# Mutating a nanobody against a helix-turn-helix regulator

The target is a helix-turn-helix transcriptional regulator from Alphaproteobacteria, possibly a single domain of it.

Target sequence: MSDVARSFAMSEATFRRSLARSGLGFSRVLQNTRLEKGLALLQATDAPISQIALECGFKTPSHFSDSFKKRFGIKPKAIRSAGD

Starting nanobody, numbered sequentially along the chain: QVQLVESGGGLVQAGGSLRLSCAVSGRTSNIDRAGWFRQAPGKEREFVATIHWVTGSTLYADSVKGRFTISRDTAKNMVFLQMNSLKIEDTALYYCAVALELYTDEVRRPGYWDYWGQGTQVTVSS

Folding the sequences together gives this model.
């Protein structure tokens, strides 16, 4: 929380109120950060999806895959097979 | 700040086709999704199609599935909507839109989109 608030040059309390008004929660910001990392790793490496899930902080590969699909609209496996 | 300019609208007979284009300029490095919405007179703006900028994943409104195709050119920052088998009920002002962060279940809500074009008119005649 505080590190993200410092990046936006505002107090932690103001940052939390801004997230609430915008419909964004702290959990949503954190999870989106993890999923963006997952997308980058899927595109940049050949690492197994289960390894990427753990590196991104997900408890299980299936939770990672479900969350990834909710965010991006396709499963992590499809990133590697879709190509362009 | 992102700017969007639509083109390609016009008058077309039912059963015909049109291709809409949207030029995206300004700070384009953070684009999450592009999309098309439309608004007929007296109606609310409604979702047509979206494409995720990085993954290319698409989602369509049921009323246009199989007839419309959204695409993008990330090198030229362009978004396209190929509209085939046009119907009179497709008549509307068509808007290009960009979002900086959306989940798949949020894409249908106009209020969640960050930047909008001025719109291009599509009129389908019998």
């Amino acid at each position: 929380m505080s590190d993200v608030a410092r990046s936006f040059a505002m107090s932690e309390a103001t940052f939390r109120r801004s997230l609430a008004r915008s419909g964004l929660g702290f959990s949503r910001v954190l999870q989106n950060t993890r999923l963006e990392k997952g997308l980058a790793l899927l595109q940049a490496t050949d690492a197994p999806i289960s390894q990427i899930a753990l590196e991104c902080g997900f408890k299980t590969p299936s939770h990672f895959s479900d969350s990834f699909k909710k965010r991006f609209g396709i499963k992590p496996k499809a990133i590697r097979s879709a190509g362009d | 700040q992102v700017q969007l300019v639509e083109s390609g609208g016009g008058l077309v007979q039912a059963g015909g086709s049109l291709r809409l284009s949207c030029a995206v300029s300004g700070r384009t490095s953070n684009i999450d999704r592009a999309g098309w919405f439309r608004q007929a007179p007296g109606k609310e703006r409604e979702f047509v199609a979206t494409i995720h900028w990085v993954t290319g994943s698409t989602l369509y409104a049921d009323s246009v599935k199989g007839r419309f195709t959204i695409s993008r050119d990330t090198a030229k920052n362009m978004v396209f909507l190929q509209m085939n088998s046009l119907k009179i009920e497709d008549t509307a002002l068509y808007y290009c839109a960009v979002a900086l962060e959306l989940y798949t279940d949020e894409v249908r809500r106009p209020g969640y989109w960050d930047y909008w074009g001025q719109g291009t008119q599509v009129t389908v005649s019998s």

All structures and binding effects described here are inferred by computation rather than observed.

## Step 1: N30->D, V54->R and R109->L

Scoring of N30->D, V54->R and R109->L places the variant below the starting design, the first reference, in predicted binding. No reliable pose emerges. The binder's N30 (CDR1) and R109 (CDR3) have no steady contacts to lose, whereas its V54 (CDR2) rests against target L39. A long, charged arginine may suit that nonpolar contact poorly, although the three mutations cannot be judged separately.

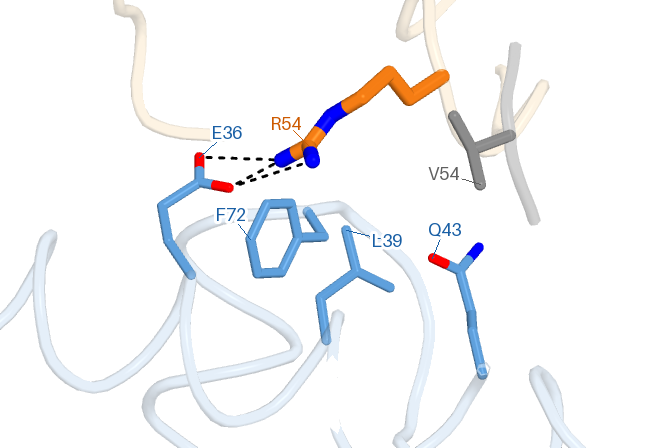
V54->R near target E36, L39, Q43 and F72, with the old side chain in gray, the new one in orange and target residues in blue. Dashes in these pictures mark polar contacts in a single prediction; the text follows the consensus of the predictions, so the two can differ.

## Step 2: Y103->E and T104->E

With Y103->E and T104->E, predicted affinity falls, and the binder's placement becomes uncertain. In the reference, Y103 of CDR3 lies against target R28, K70 and R71, while T104 hydrogen-bonds to the backbone of target K70 and G73. Glutamates might seem natural partners for such basic residues, but added charge apparently cannot replace ring packing and backbone bonding.

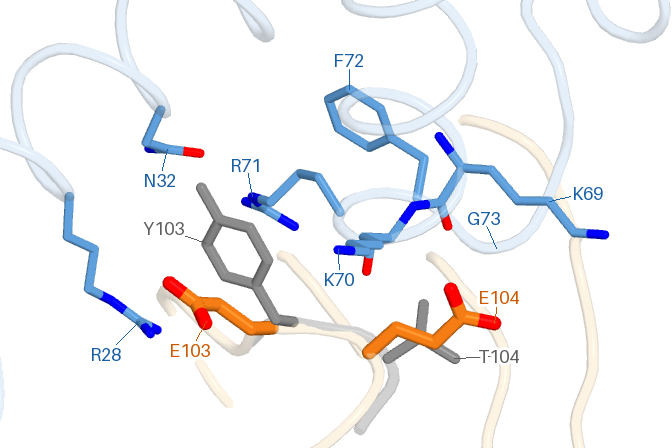
Y103->E and T104->E, overlaid on the reference pose near target R28, K70, R71 and G73.

## Step 3: Y103->F

For the binder carrying Y103->F, modelled association is disfavored relative to the reference, and no pose is well defined. Only a hydroxyl is removed. That group has no identified hydrogen bond, so the contacts do not explain the loss. Possibly a ring with some polarity sits better among target R28, K70 and R71.

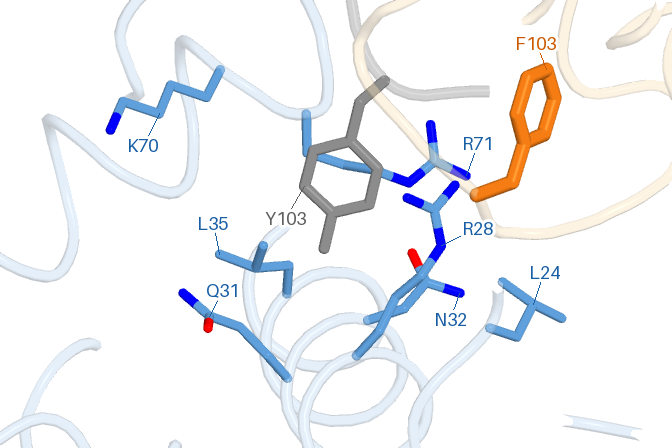
Y103->F, overlaid on the reference pose near target R28, L35, K70 and R71.

## Step 4: R33->L

In models of the complex, the R33->L variant binds less favorably than the reference and finds no dependable pose. The binder's R33, in CDR1, hydrogen-bonds to the backbone of target R71 but also brings two positive charges together. Leucine removes both the repulsion and the side chain's ability to hydrogen-bond, evidently without enough in return.

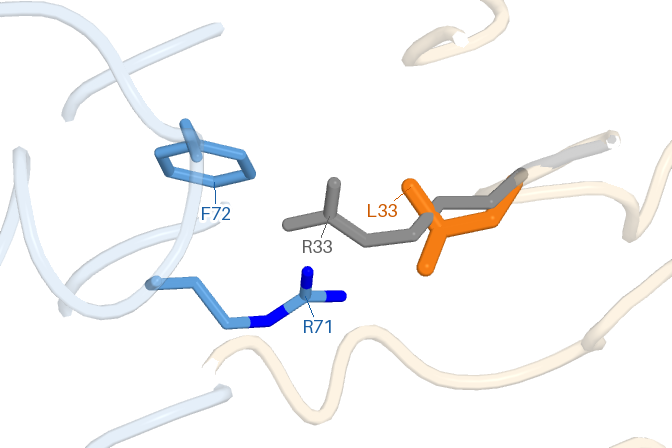
R33->L, overlaid on the reference pose beside target R71 and F72.

## Step 5: R33->W

Scoring of R33->W puts its predicted binding far above that of the reference. The hydrogen bond and like-charge contact with target R71 give way to packing against target F72. Elsewhere, binder Y103 gains contact with target L35, and binder T104 settles against K70 while losing its bond to G73.

Since leucine also removes the charge, the gain probably comes from the broad indole ring meeting the phenylalanine. This variant becomes the reference.

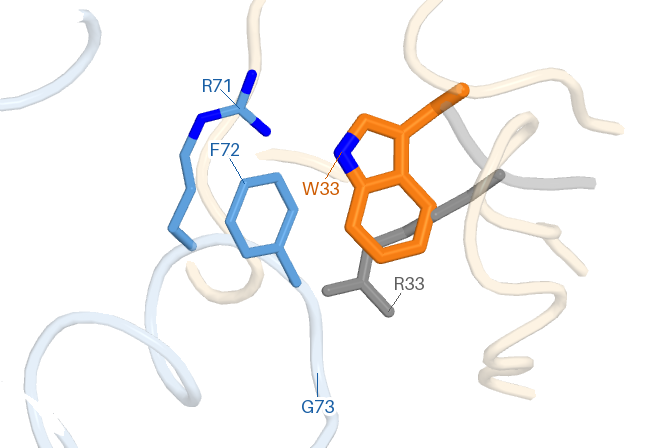
R33->W beside target R71, F72 and G73.

## Step 6: E101->T and T104->G

Predicted affinity drops sharply with E101->T and T104->G, and the pose is unresolved. In the reference, E101 of CDR3 touches target T14 and N32, hydrogen-bonds to N32 and makes a backbone hydrogen bond with R28. Binder T104 both bonds to and leans on target K70. Shortening the two side chains plausibly removes packing, and glycine may also loosen the loop.

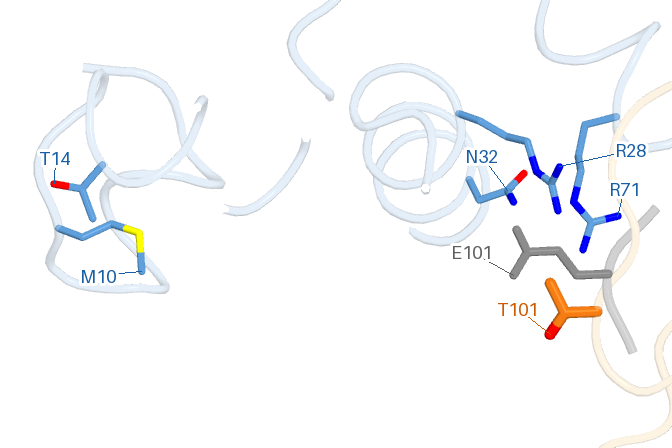
E101->T near target T14, R28, N32 and R71.

## Step 7: W33->R, E101->F and L102->M

For the binder carrying W33->R, E101->F and L102->M, computed association is weaker than for the reference. The pose shifts. Binder F101 spreads over target T14, S18, V29, N32 and R71, and M102 keeps the backbone hydrogen bond that L102 makes to R71. Restoring arginine at 33, however, forfeits the packing on target F72 and brings back the like-charge contact. Given step 5, that reversal is the likeliest cause, and it could mask a benefit from the other mutations.

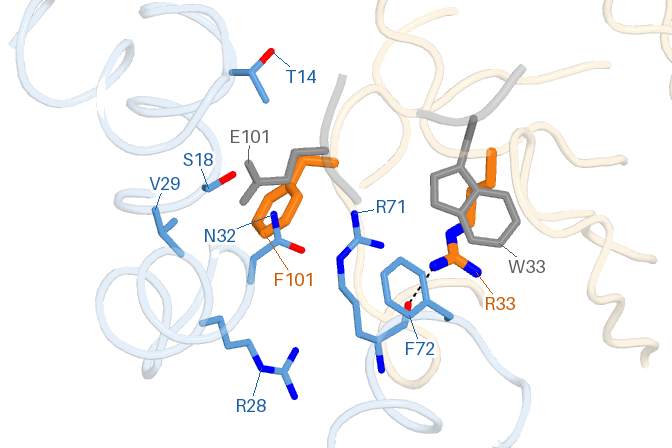
E101->F and W33->R with target T14, S18, V29, N32, R71 and F72.

## Step 8: T104->I and Y112->W

In the modelled complex, the variant with T104->I and Y112->W binds less well than the reference. Binder I104 keeps the backbone-to-backbone bond with target K70 and touches K70 and G73, but lacks threonine's additional hydrogen bond. In CDR3, W112 retains tyrosine's contacts with target R17 and loses R21. Binder E101 also stops packing against N32, and Y103 against L35 and K70, suggesting that extra bulk at one or both positions unsettles the loop.

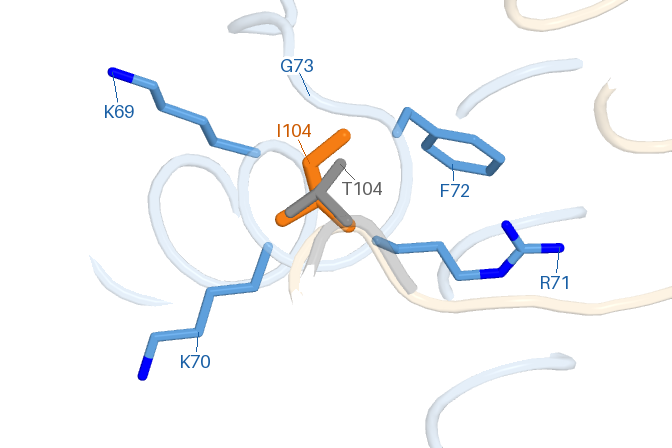
T104->I beside target K70, R71 and G73.

## Step 9: S57->R

Scoring of S57->R leaves it far below the reference in predicted binding, with no trustworthy pose. The binder's S57, in CDR2, hydrogen-bonds to the backbone of target F72 and G73 and nestles against G73 and I74, where a helix gives way to a loop. Arginine is probably too large for so close an approach.

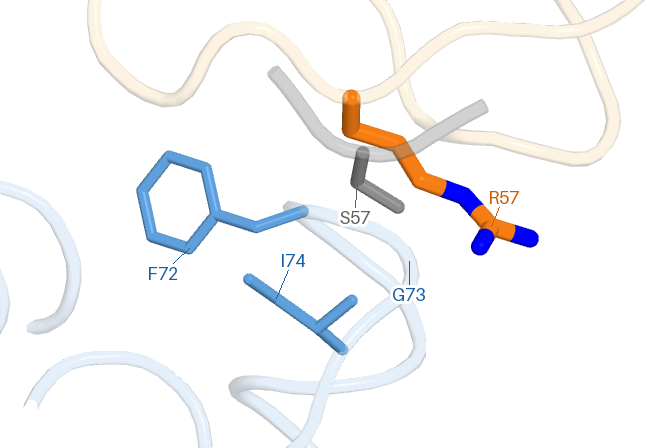
S57->R beside target F72, G73 and I74.

## Step 10: L102->W

The mutation L102->W sends predicted affinity steeply down and leaves the binding geometry uncertain. In the reference, this CDR3 leucine contributes a backbone hydrogen bond to target R71. Tryptophan could in principle make the same bond, so the contacts offer no direct explanation. Its bulk may disturb the loop's shape.

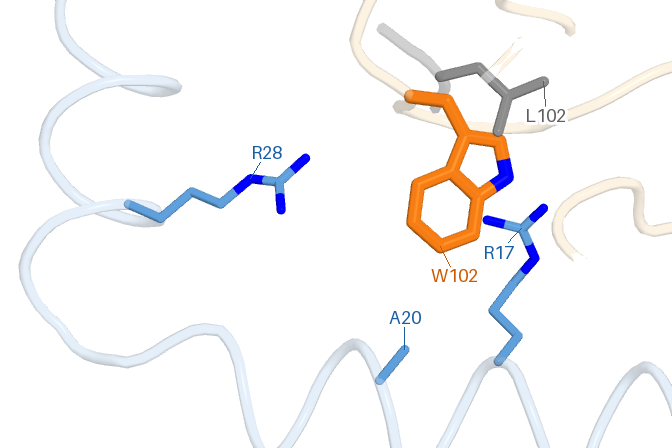
L102->W near target R17, A20 and R28.

## Step 11: E101->K

For the binder carrying E101->K, predicted association is about on par with the reference, which is retained. Lysine still lies against target N32, but the hydrogen bonds to N32 and R28 and the contact with T14 disappear. Binder Y103 also loses touch with L35. Tolerance of a charge reversal suggests that position 101 depends little on its acid, and perhaps more on a side chain that can lie along N32.

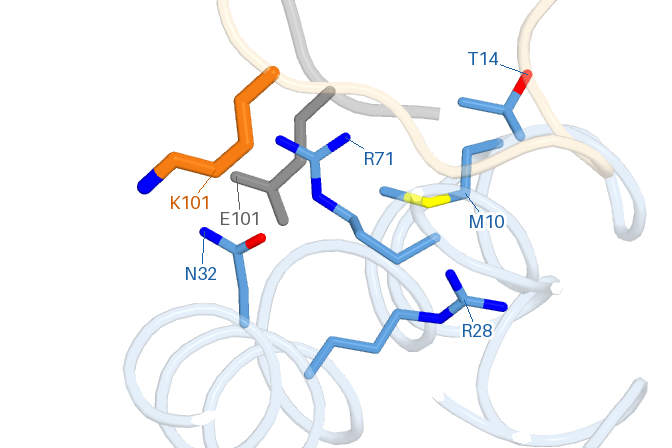
E101->K near target T14, R28 and N32.

## Step 12: L100->D

In models of the complex, the L100->D variant binds less favorably than the reference. Binder L100, in CDR3, only grazes target S11 and T14. The aspartate variant gains a backbone hydrogen bond to R17, and its T55 gains packing and a hydrogen bond at target F72. Meanwhile, binder E101 loses its packing with N32 and Y103 with L35. The new bonds may not repay those losses and the cost of taking a carboxylate partly out of water.

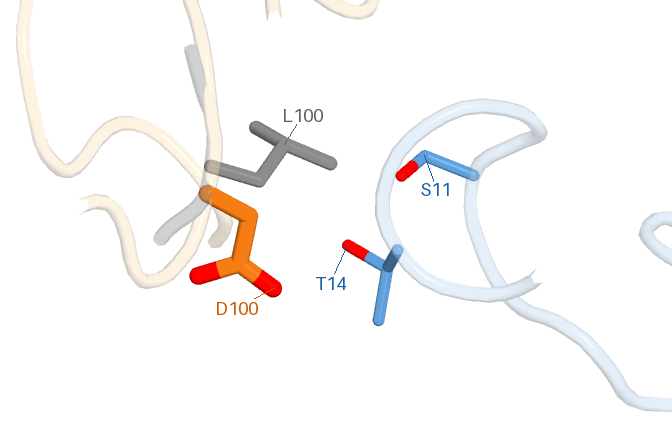
L100->D near target S11 and T14.

## Step 13: S57->D

Scoring of S57->D puts predicted binding well below the reference, with a large loss and no settled pose. Aspartate is much shorter than arginine, so length alone is unlikely to explain both results. Serine's hydroxyl can donate a hydrogen bond to the backbone carbonyls around target F72 and G73, whereas a carboxylate cannot. The site appears to need a small, neutral donor.

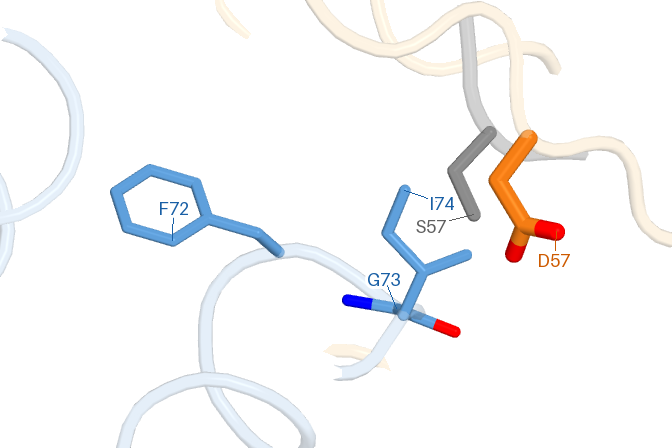
S57->D beside target F72, G73 and I74.

## Step 14: Y103->W and T104->V

With Y103->W and T104->V, predicted affinity rises. Binder W103 keeps tyrosine's contacts with target R28, L35, K70 and R71 and extends to Q31 and N32. Indole offers a wider face and still carries a polar group, which fits the result with phenylalanine. Valine, close to threonine in shape, gives up the hydroxyl's hydrogen bond but preserves the packing and backbone pairing with K70. The credit belongs to the pair, and this variant becomes the reference.

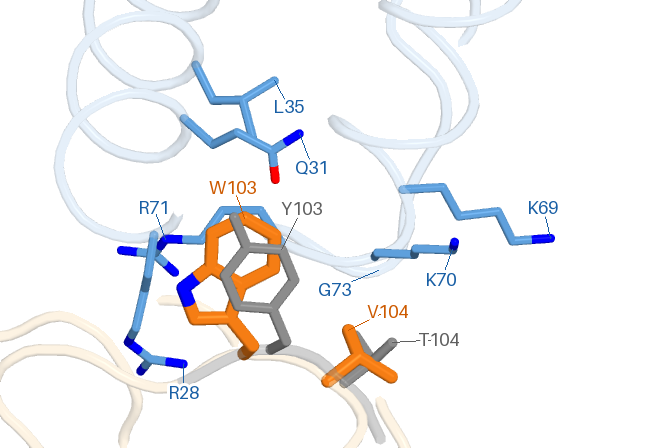
Y103->W and T104->V among target R28, Q31, L35, K70 and R71.

## Step 15: T55->V, E101->L and Y112->K

For the binder carrying T55->V, E101->L and Y112->K, modelled association is favored over the reference. In CDR2, V55 adds target F72 to threonine's contacts with L39 and I79, placing a methyl instead of a hydroxyl in a nonpolar patch. Binder L101 gives up the salt bridge that glutamate now makes with R28 and its hydrogen bond to N32. It still packs against N32, reaches L24 and forms a backbone hydrogen bond with R28. Position 112 has no steady contact in either design.

The new nonpolar packing plausibly outweighs the lost interactions, which also include binder V54 with L39, S57's bond to G73 and W103 with L35. No mutation is isolated here, and all three pass into the reference.

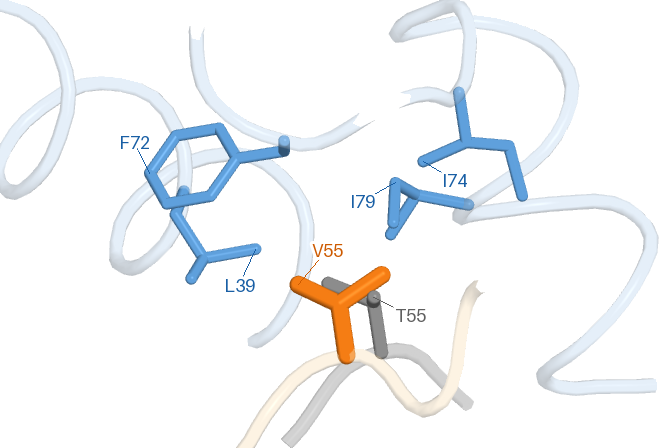
T55->V among target L39, F72, I74 and I79.

## Step 16: L102->I and V104->L

In the modelled complex, the variant with L102->I and V104->L binds far less favorably than the reference. Both backbone hydrogen bonds, to target R71 and K70, survive. However, binder L104 lacks valine's packing against K70, and S57 loses contact with I74. Binder W103 regains L35 and D105 forms a salt bridge with R28, yet these do not compensate. The contacts only partly account for so large a loss, and altered side-chain branching may strain the loop.

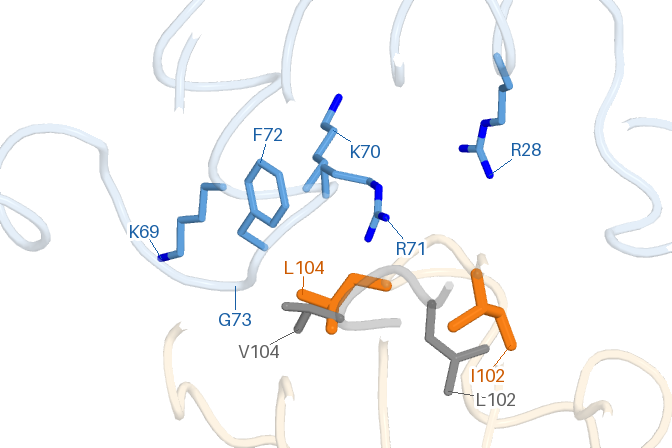
V104->L and L102->I near target R28, K70, R71 and G73.

## The resulting design

The best design is that of step 15, carrying R33->W, T55->V, E101->L, Y103->W, T104->V and Y112->K. Its interface is modelled with confidence, and its predicted binding is far better than that of the starting nanobody.

Final sequence: QVQLVESGGGLVQAGGSLRLSCAVSGRTSNIDWAGWFRQAPGKEREFVATIHWVVGSTLYADSVKGRFTISRDTAKNMVFLQMNSLKIEDTALYYCAVALLLWVDEVRRPGKWDYWGQGTQVTVSS

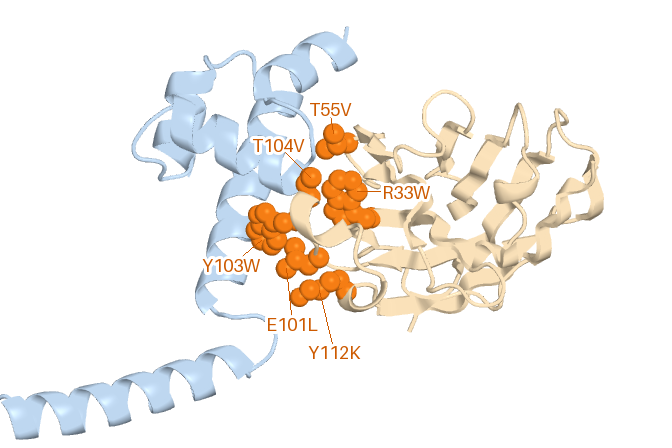
The final complex, with the target in pale blue, the binder in pale orange and side chains that differ from the start as orange spheres.

## What this target wants from a binder

The predictions favor a binder that covers the nonpolar patch around target F72 and hydrogen-bonds to the backbone from K70 to F72. Tryptophan at binder position 33 is the clearest single gain, joining H52 against F72. Valine at 55 suits target L39, F72 and I79, and position 57 is best left a small, neutral serine.

In CDR3, the favored combination is leucine at 101 against target L24 and N32, leucine at 102 with its backbone bonded to R71, a broad tryptophan at 103 between R28 and R71, and a compact valine at 104 against K70. The support for L101, W103, V104 and V55 comes from combined mutations. Two binder salt bridges persist from the start, D32 with target R71 and E106 with target R28.

The predictions disfavor arginine or leucine at 33, either charge at 57, aspartate at 100, tryptophan at 102 and phenylalanine at 103. Variants with glycine or a larger side chain at 104 also fare worse, though always alongside another mutation. Despite the target's many basic residues, none of the variants with added acids improves predicted binding, and the gains come with closely fitting aromatic and aliphatic side chains.